Side-chain changes in a minibinder directed at Cohnella RsbU

The binder covers a largely helical surface of RsbU, a sigma-B regulatory phosphoserine phosphatase from Cohnella. Isoleucine and leucine side chains lie at the middle of this surface, with polar residues and neighboring strands around them. All structures and binding effects described here are computed, and none is measured.

Target sequence: MSAPVTNDGYGGVSTVGRLLLMQDDLIQEADEAFCRLFGFTPHALTGIRFESILTRASQILYQLHFSPSLRLNGKVEEGRFTLKSGRAETVKIVVAAIAIQEGNEACYELLICQDR

Starting 88-residue binder, the first lead: QFLRALEILERYSRNDERYRRSGRPPPVRIIIFNLGEAVPILVESSRRLIRRLGRPERRYVFEDGYADVYRRGDRRVIVLYEYDERRR

Co-folded model of the target and the binder:
């Protein structure tokens, strides 16, 4: 499902990014791997909705199926979307998500990698 | 949940002619809303299923694709299409 961050000594980098979403899908946190992989700065992501960095078709798919599934079941093992990267490129991605408890609040942890 | 799906499609749709593109992209996903189910069913593209749906009742056009809405008895079906940005 997800790959751990690796450091193989010569530029080994994680191929899996991590986002933490509030229950209203606002991005609370983006890890360094996600930002590097998809060309974002962390400040640019905090406080915006995750769906806003997807293509319109993917936003619709997210809202109609992925988000309700996650809220109902507490996890979704696989969702495929098209991301609008911080480099103004579209990138196919695979997303897995799970509901977690962060202090007193329920949040969603998303693990995201490039599709293929 | 279907009524909310229509609300979402209406919000995202555009009447701008600049978003009308030639060609028909392959369907990306088929979303089936069944009476009494809390979450719709997501189905991969199926030419056989789409052919049996007949004419869509409505089409919502947005900047990178469109969605066709069908009514079949107690079921409501949305077929979502997305243009490939690299194949304009």
């Amino acid at each position: 499902m997800s790959a751990p961050v690796t450091n193989d000594g010569y530029g080994g980098v994680s191929t899996v990014g991590r986002l933490l979403l509030m229950q209203d899908d606002l991005i609370q946190e983006a890890d360094e791997a996600f930002c590097r992989l998809f060309g974002f700065t962390p400040h640019a992501l905090t406080g915006i909705r995750f769906e806003s960095i997807l293509t319109r078709a993917s936003q619709i798919l997210y809202q109609l199926h992925f988000s309700p599934s996650l809220r109902l079941n507490g996890k979704v093992e696989e969702g495929r979307f098209t991301l609008k990267s911080g480099r103004a490129e579209t990138v196919k991605i695979v997303v897995a998500a799970i509901a977690i408890q962060e202090g007193n609040e329920a949040c969603y942890e998303l693990l995201i990698c490039q599709d293929r | 949940q279907f009524l909310r799906a229509l609300e979402i499609l209406e919000r995202y749709s555009r009447n701008d002619e600049r978003y009308r593109r030639s060609g028909r992209p392959p369907p990306v996903r088929i979303i089936i809303f069944n009476l009494g189910e809390a979450v719709p069913i997501l189905v991969e593209s199926s030419r056989r299923l789409i052919r049996r749906l007949g004419r869509p009742e409505r089409r919502y056009v947005f900047e990178d694709g469109y969605a066709d809405v069908y009514r079949r008895g107690d079921r409501r079906v949305i077929v979502l299409y997305e243009y490939d940005e690299r194949r304009r």

(1) Tyrosine in place of binder Ile78, with lysine in place of Glu82, is predicted to be very harmful. In the lead, these fifth-strand residues respectively graze target Leu64 and hydrogen-bond to target Thr55 and Thr82. The candidate has no reliable binding pose, and neither change can be blamed alone.

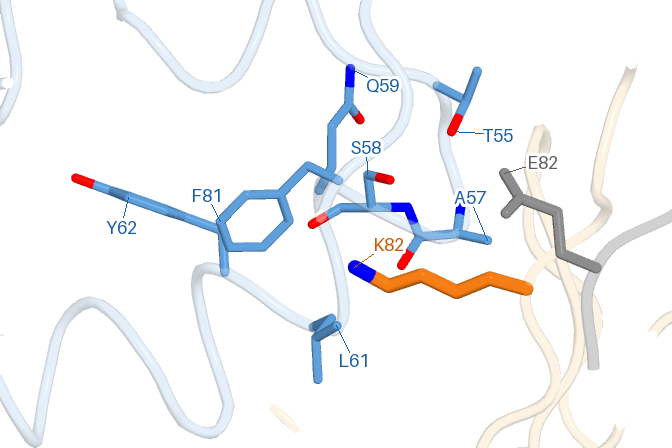
Lysine in place of Glu82, overlaid on the earlier pose near target Thr55 and Ala57, with the old side chain gray, the new one orange and target residues blue. Only one of the repeated predictions is pictured each time, with dashes for its possible hydrogen bonds; only those that persist from model to model count as bonds in the text.

(2) Proline in place of binder Asp16 is computed to be favorable, and this candidate becomes the current lead. Neither residue makes steady contact with the target, so contacts do not explain the gain. Proline may stiffen this loop.

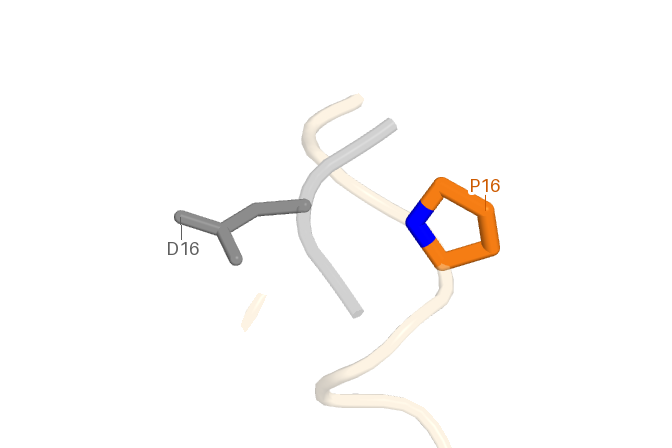
Proline in place of Asp16, with no target residue near enough to draw.

(3) Glutamine in place of binder Arg29, phenylalanine in place of Leu42 and alanine in place of Glu63 are predicted to diminish binding sharply. Strand residues Arg29 and Leu42 both rest against target Leu61, and Leu42 also meets target His65. Their replacements lose this packing, which probably matters more than the faint contact of Glu63 with target Arg56.

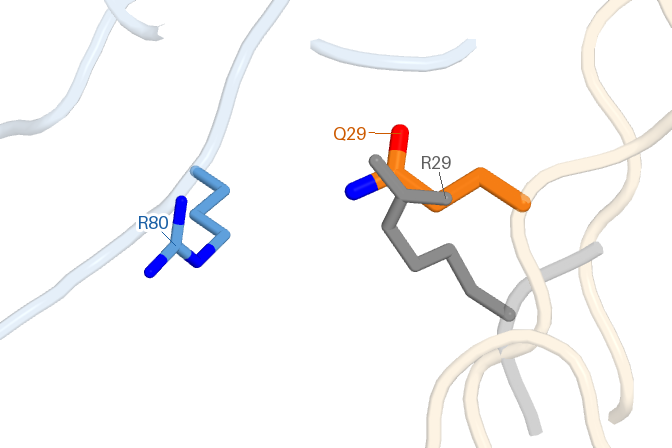
Glutamine in place of Arg29, beside target Arg80.

(4) Alanine in place of binder Ile31 is computed to be unfavorable. The first-strand isoleucine lies against target Leu64, whereas alanine only brushes target Leu61. The shorter side chain presumably covers less of the hydrophobic patch.

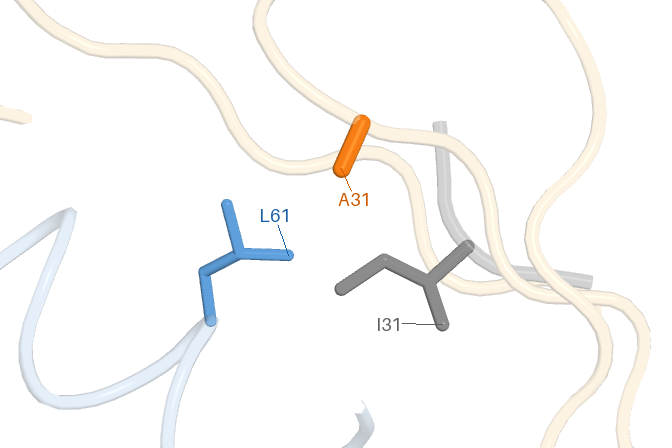
Alanine in place of Ile31, near target Leu61.

(5) Alanine in place of binder Glu82, aspartate in place of Glu85 and glutamate in place of Arg87 are predicted to be harmless but bring no gain, so the lead stands. Position 82 loses its hydrogen bonds to target Thr55 and Thr82, and position 85 its bond to target Thr90, suggesting that these bonds are dispensable. Position 87 has no steady contact either way.

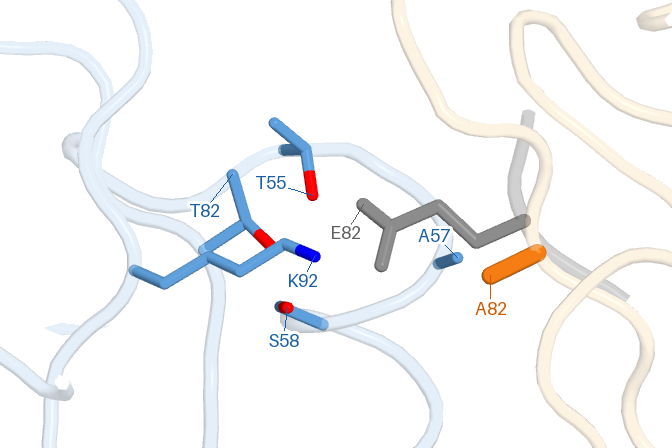
Alanine in place of Glu82, near target Thr55, Ala57 and Thr82.

(6) Alanine in place of binder Pro40 is computed to be strongly unfavorable. This loop position loses its backbone hydrogen bond to target His65, and neighboring Val39 leaves target Ser69. The proline ring probably holds the backbone in a shape that suits both contacts.

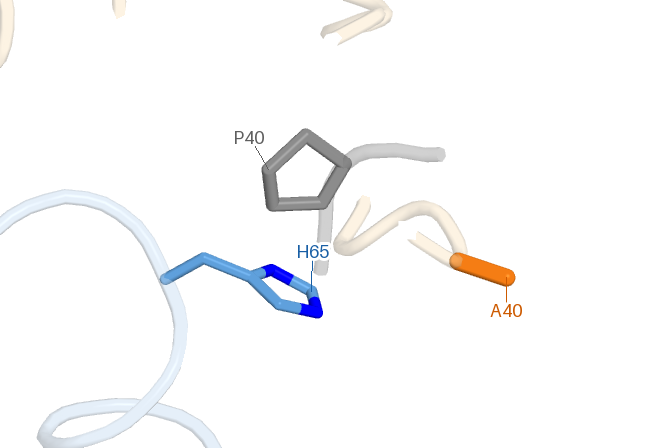
Alanine in place of Pro40, near target His65.

(7) Glutamine in place of binder Leu9, glutamate in place of Leu80 and phenylalanine in place of Glu82 are predicted to be very harmful. In the lead, both leucines cover target Ile60, and Leu80 also covers target Leu61. No dependable pose emerges for the candidate. Polar groups on this nonpolar patch are a plausible cause, although the phenylalanine may contribute.

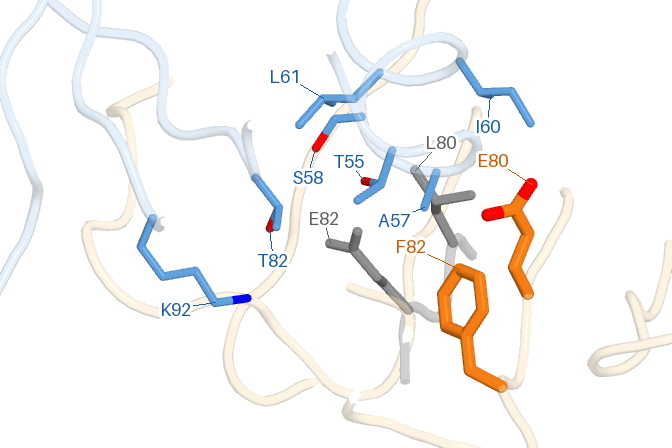
Glutamate in place of Leu80 and phenylalanine in place of Glu82, overlaid on the earlier pose near target Thr55, Ile60 and Leu61.

(8) Valine in place of binder Glu85 is predicted to diminish binding. A loop hydrogen bond to target Thr90 becomes a glancing contact, and central packing rearranges, with binder Leu80 leaving target Leu61. Candidate 5 loses the same bond without penalty, so that loss alone is an unlikely explanation.

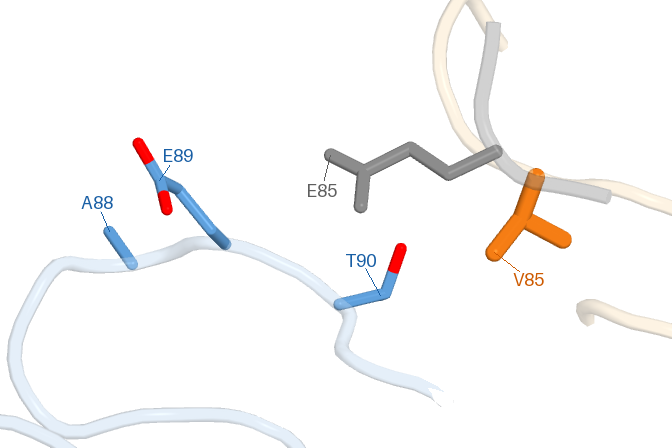
Valine in place of Glu85, near target Ala88, Glu89 and Thr90.

(9) Prolines in place of binder Val28 and Val39 are predicted to boost binding, and both enter the current lead. Position 28 has no steady target contact before or after. Pro39 keeps the valine's packing against target Ser69 and Leu72, though not Pro68, and binder Ile31 gains contact with target Leu61. Stiffer loops may account for the benefit, but the two changes are not tested separately.

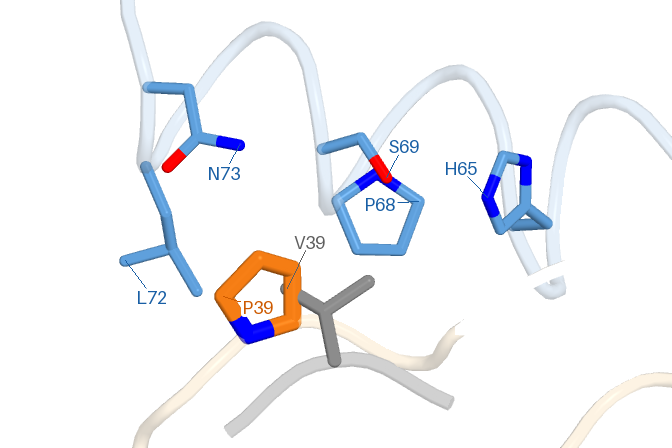
Proline in place of Val39, near target Pro68, Ser69 and Leu72.

(10) Phenylalanine in place of binder Tyr12, with valine in place of Pro40, is computed to be highly unfavorable. On the first helix, phenylalanine still meets target Arg56 and Ile60 but lacks the hydroxyl that bonds to target Gln63. The backbone bond to target His65 passes from position 40 to Pro39, which leaves target Ser69 and Leu72. Either disturbance could be responsible.

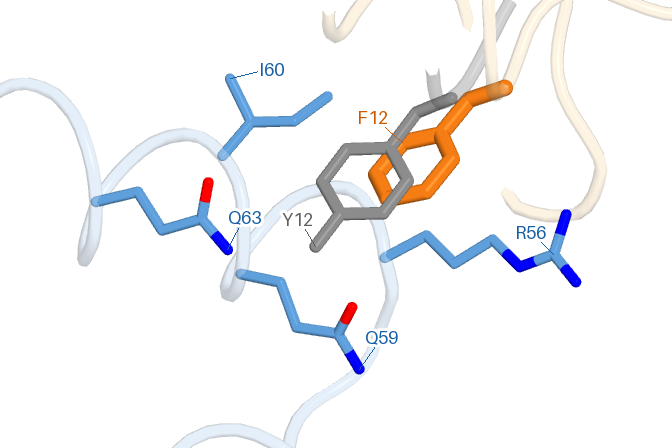
Phenylalanine in place of Tyr12, near target Arg56, Ile60 and Gln63.

(11) Glutamate in place of binder Arg14, aspartate in place of Asn15 and glutamine in place of Glu82 are predicted to be helpful, and all three are carried forward. Loop residue Arg14 puts a positive charge near target Arg56, which Glu14 touches only lightly. Position 15 makes no steady contact, and Gln82 preserves the bonds to target Thr55 and Thr82. Relief of repulsion may contribute, although that close approach also disappears in candidate 5 without a net gain.

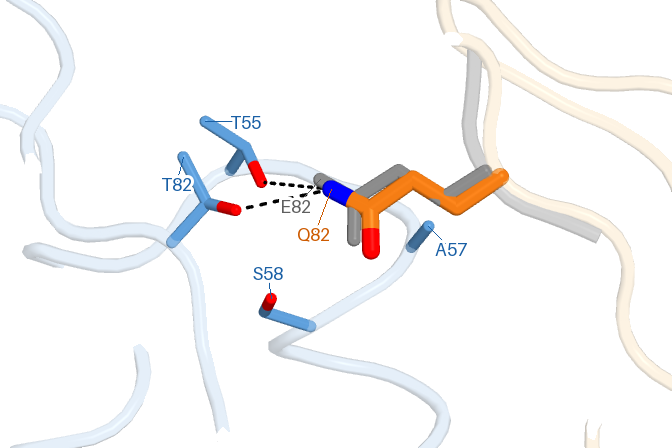
Glutamine in place of Glu82, near target Thr55, Ala57 and Thr82.

(12) Histidine in place of binder Pro39, glutamine in place of Asp64 and tryptophan in place of Leu80 are predicted to diminish binding greatly. The candidate cannot be placed reliably. Three sites change at once: Pro39 against target Ser69 and Leu72, Asp64 bonded to target Thr55 and the Ala57 backbone, and Leu80 against target Ile60 and Leu61. Each replacement is larger, so crowding is possible.

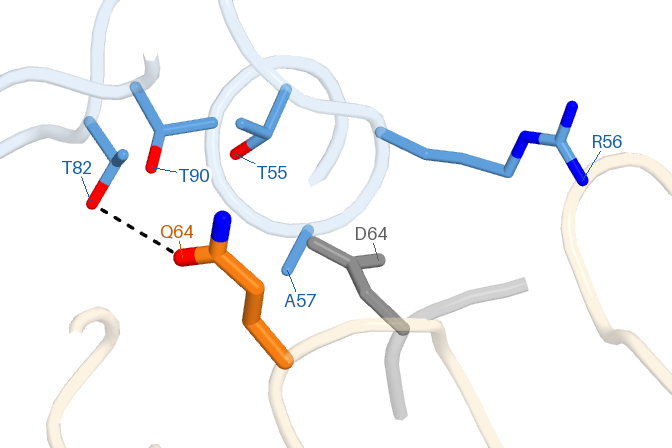
Glutamine in place of Asp64, near target Thr55, Arg56 and Ala57.

(13) Aspartate in place of binder Ile8 is predicted to be severely harmful. The helical isoleucine sits against target Gln63 and Leu64, and with aspartate no trustworthy pose is found. Burying a carboxylate against leucine is probably costly, because it must shed water without gaining a charged partner.

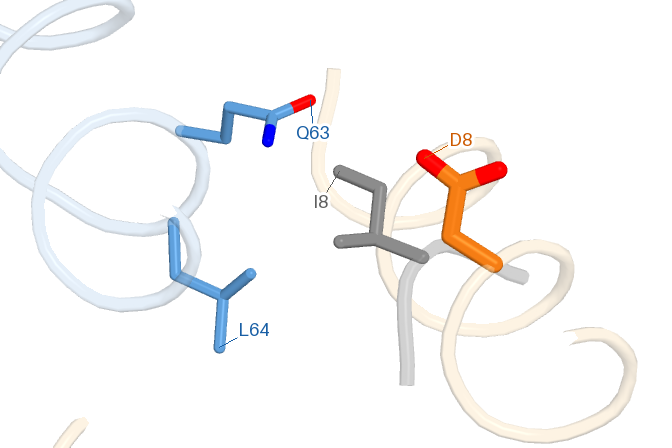
Aspartate in place of Ile8, overlaid on the earlier pose near target Gln63 and Leu64.

(14) Phenylalanine in place of binder Ala5, with methionine in place of Tyr12, is computed to be strongly unfavorable. Phenylalanine keeps the contact with target Leu64 and adds target Pro68. Methionine retains the tyrosine's packing partners but loses the hydrogen bond to target Gln63. The extra packing apparently cannot offset the lost bond, the added bulk, or both.

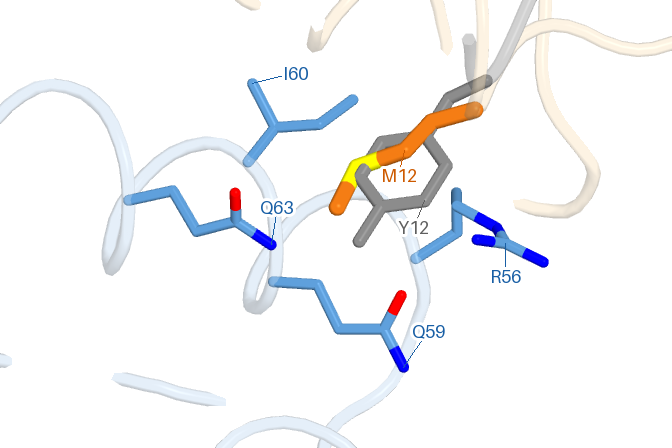
Methionine in place of Tyr12, near target Arg56, Gln59, Ile60 and Gln63.

(15) Arginine in place of binder Ala5 is predicted to diminish binding sharply. Both residues contact target Leu64 from the first helix, so the contacts leave the result unexplained. A long, charged side chain may be poorly accommodated beside that leucine.

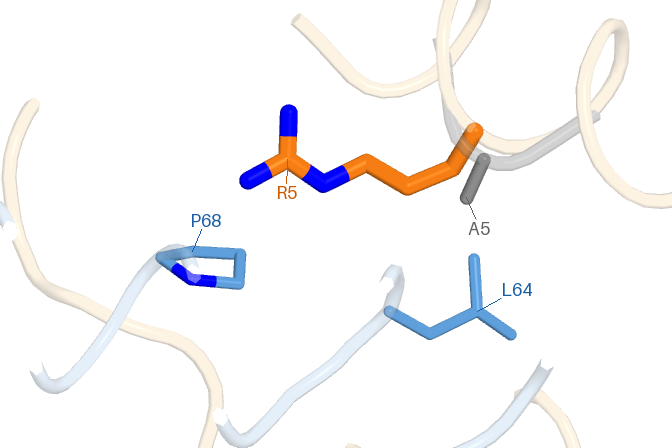
Arginine in place of Ala5, near target Leu64 and Pro68.

(16) Glutamate in place of binder Tyr12, glutamine in place of Arg29 and proline in place of Glu85 are predicted to be very harmful. Glu12 forms a salt bridge with target Arg56 but gives up target Gln59, Ile60 and Gln63. Gln29 loses the arginine's bond to the target Arg80 backbone, while Pro85 meets target Thr82 and Lys92. The binder shifts, pulling Ile8 and Leu80 off the hydrophobic patch, which probably outweighs the new peripheral contacts.

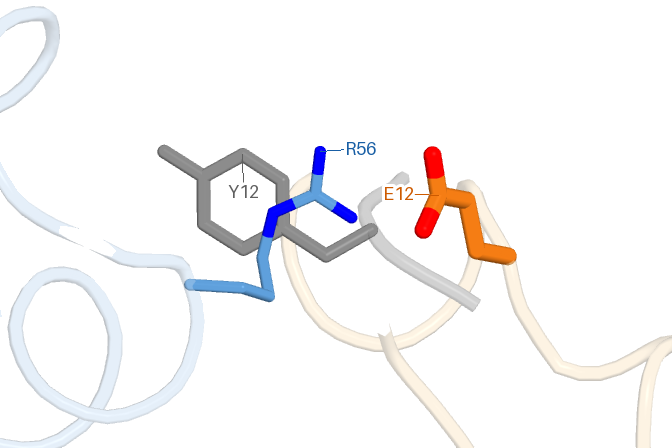
Glutamate in place of Tyr12, beside target Arg56.

(17) Glycine in place of binder Ala5, with glutamate in place of Pro40, is computed to be highly unfavorable. Glycine scarcely reaches target Leu64 and may loosen the helix. Position 40 loses its backbone bond to target His65, and binder Pro39 leaves target Ser69 and Leu72, resembling the loop disruption in candidate 6.

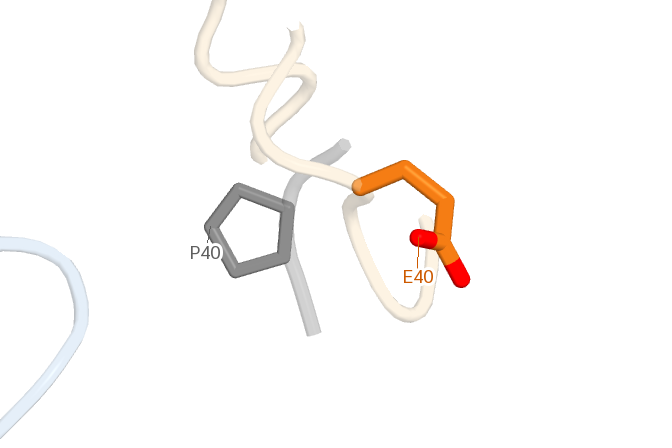
Glutamate in place of Pro40, with no target residue near enough to draw.

The best design is candidate 11, which carries Glu14, Asp15, Pro16, Pro28, Pro39 and Gln82. It is predicted to bind far better than the starting design, and its interface is modelled with confidence.

Final sequence: QFLRALEILERYSEDPERYRRSGRPPPPRIIIFNLGEAPPILVESSRRLIRRLGRPERRYVFEDGYADVYRRGDRRVIVLYQYDERRR

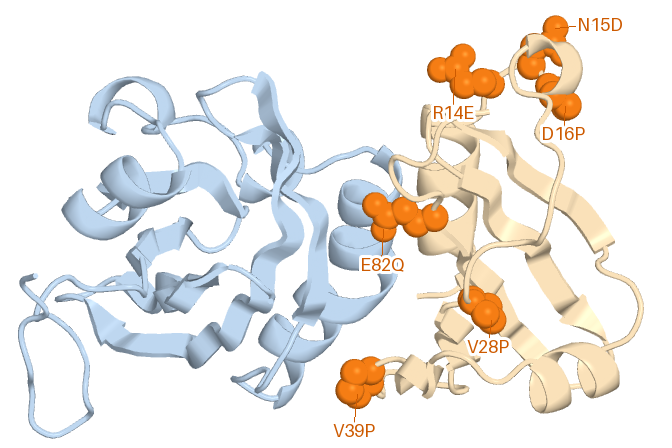
The final complex, with the target pale blue, the binder pale orange and side chains that differ from the start as orange spheres.

The predictions favor a binder that covers target Ile60, Leu61 and Leu64 with nonpolar side chains, supplied here by Ile8, Leu9, Ile31, Phe33, Phe62, Ile78 and Leu80, with a compact alanine at position 5. Around this center, they favor tyrosine at binder position 12, which both packs and bonds to target Gln63, and proline at position 40, whose backbone bonds to target His65. Prolines at loop positions 16, 28 and 39 and an acidic loop near target Arg56 accompany the gains, although only Pro16 is tested alone. Binder position 82 appears more permissive, accepting glutamate, glutamine or alanine in the combinations tried. The predictions argue against placing charge on the hydrophobic patch, shortening Ile31, putting valine at position 85, replacing Pro40, or trading central packing for contacts at the rim.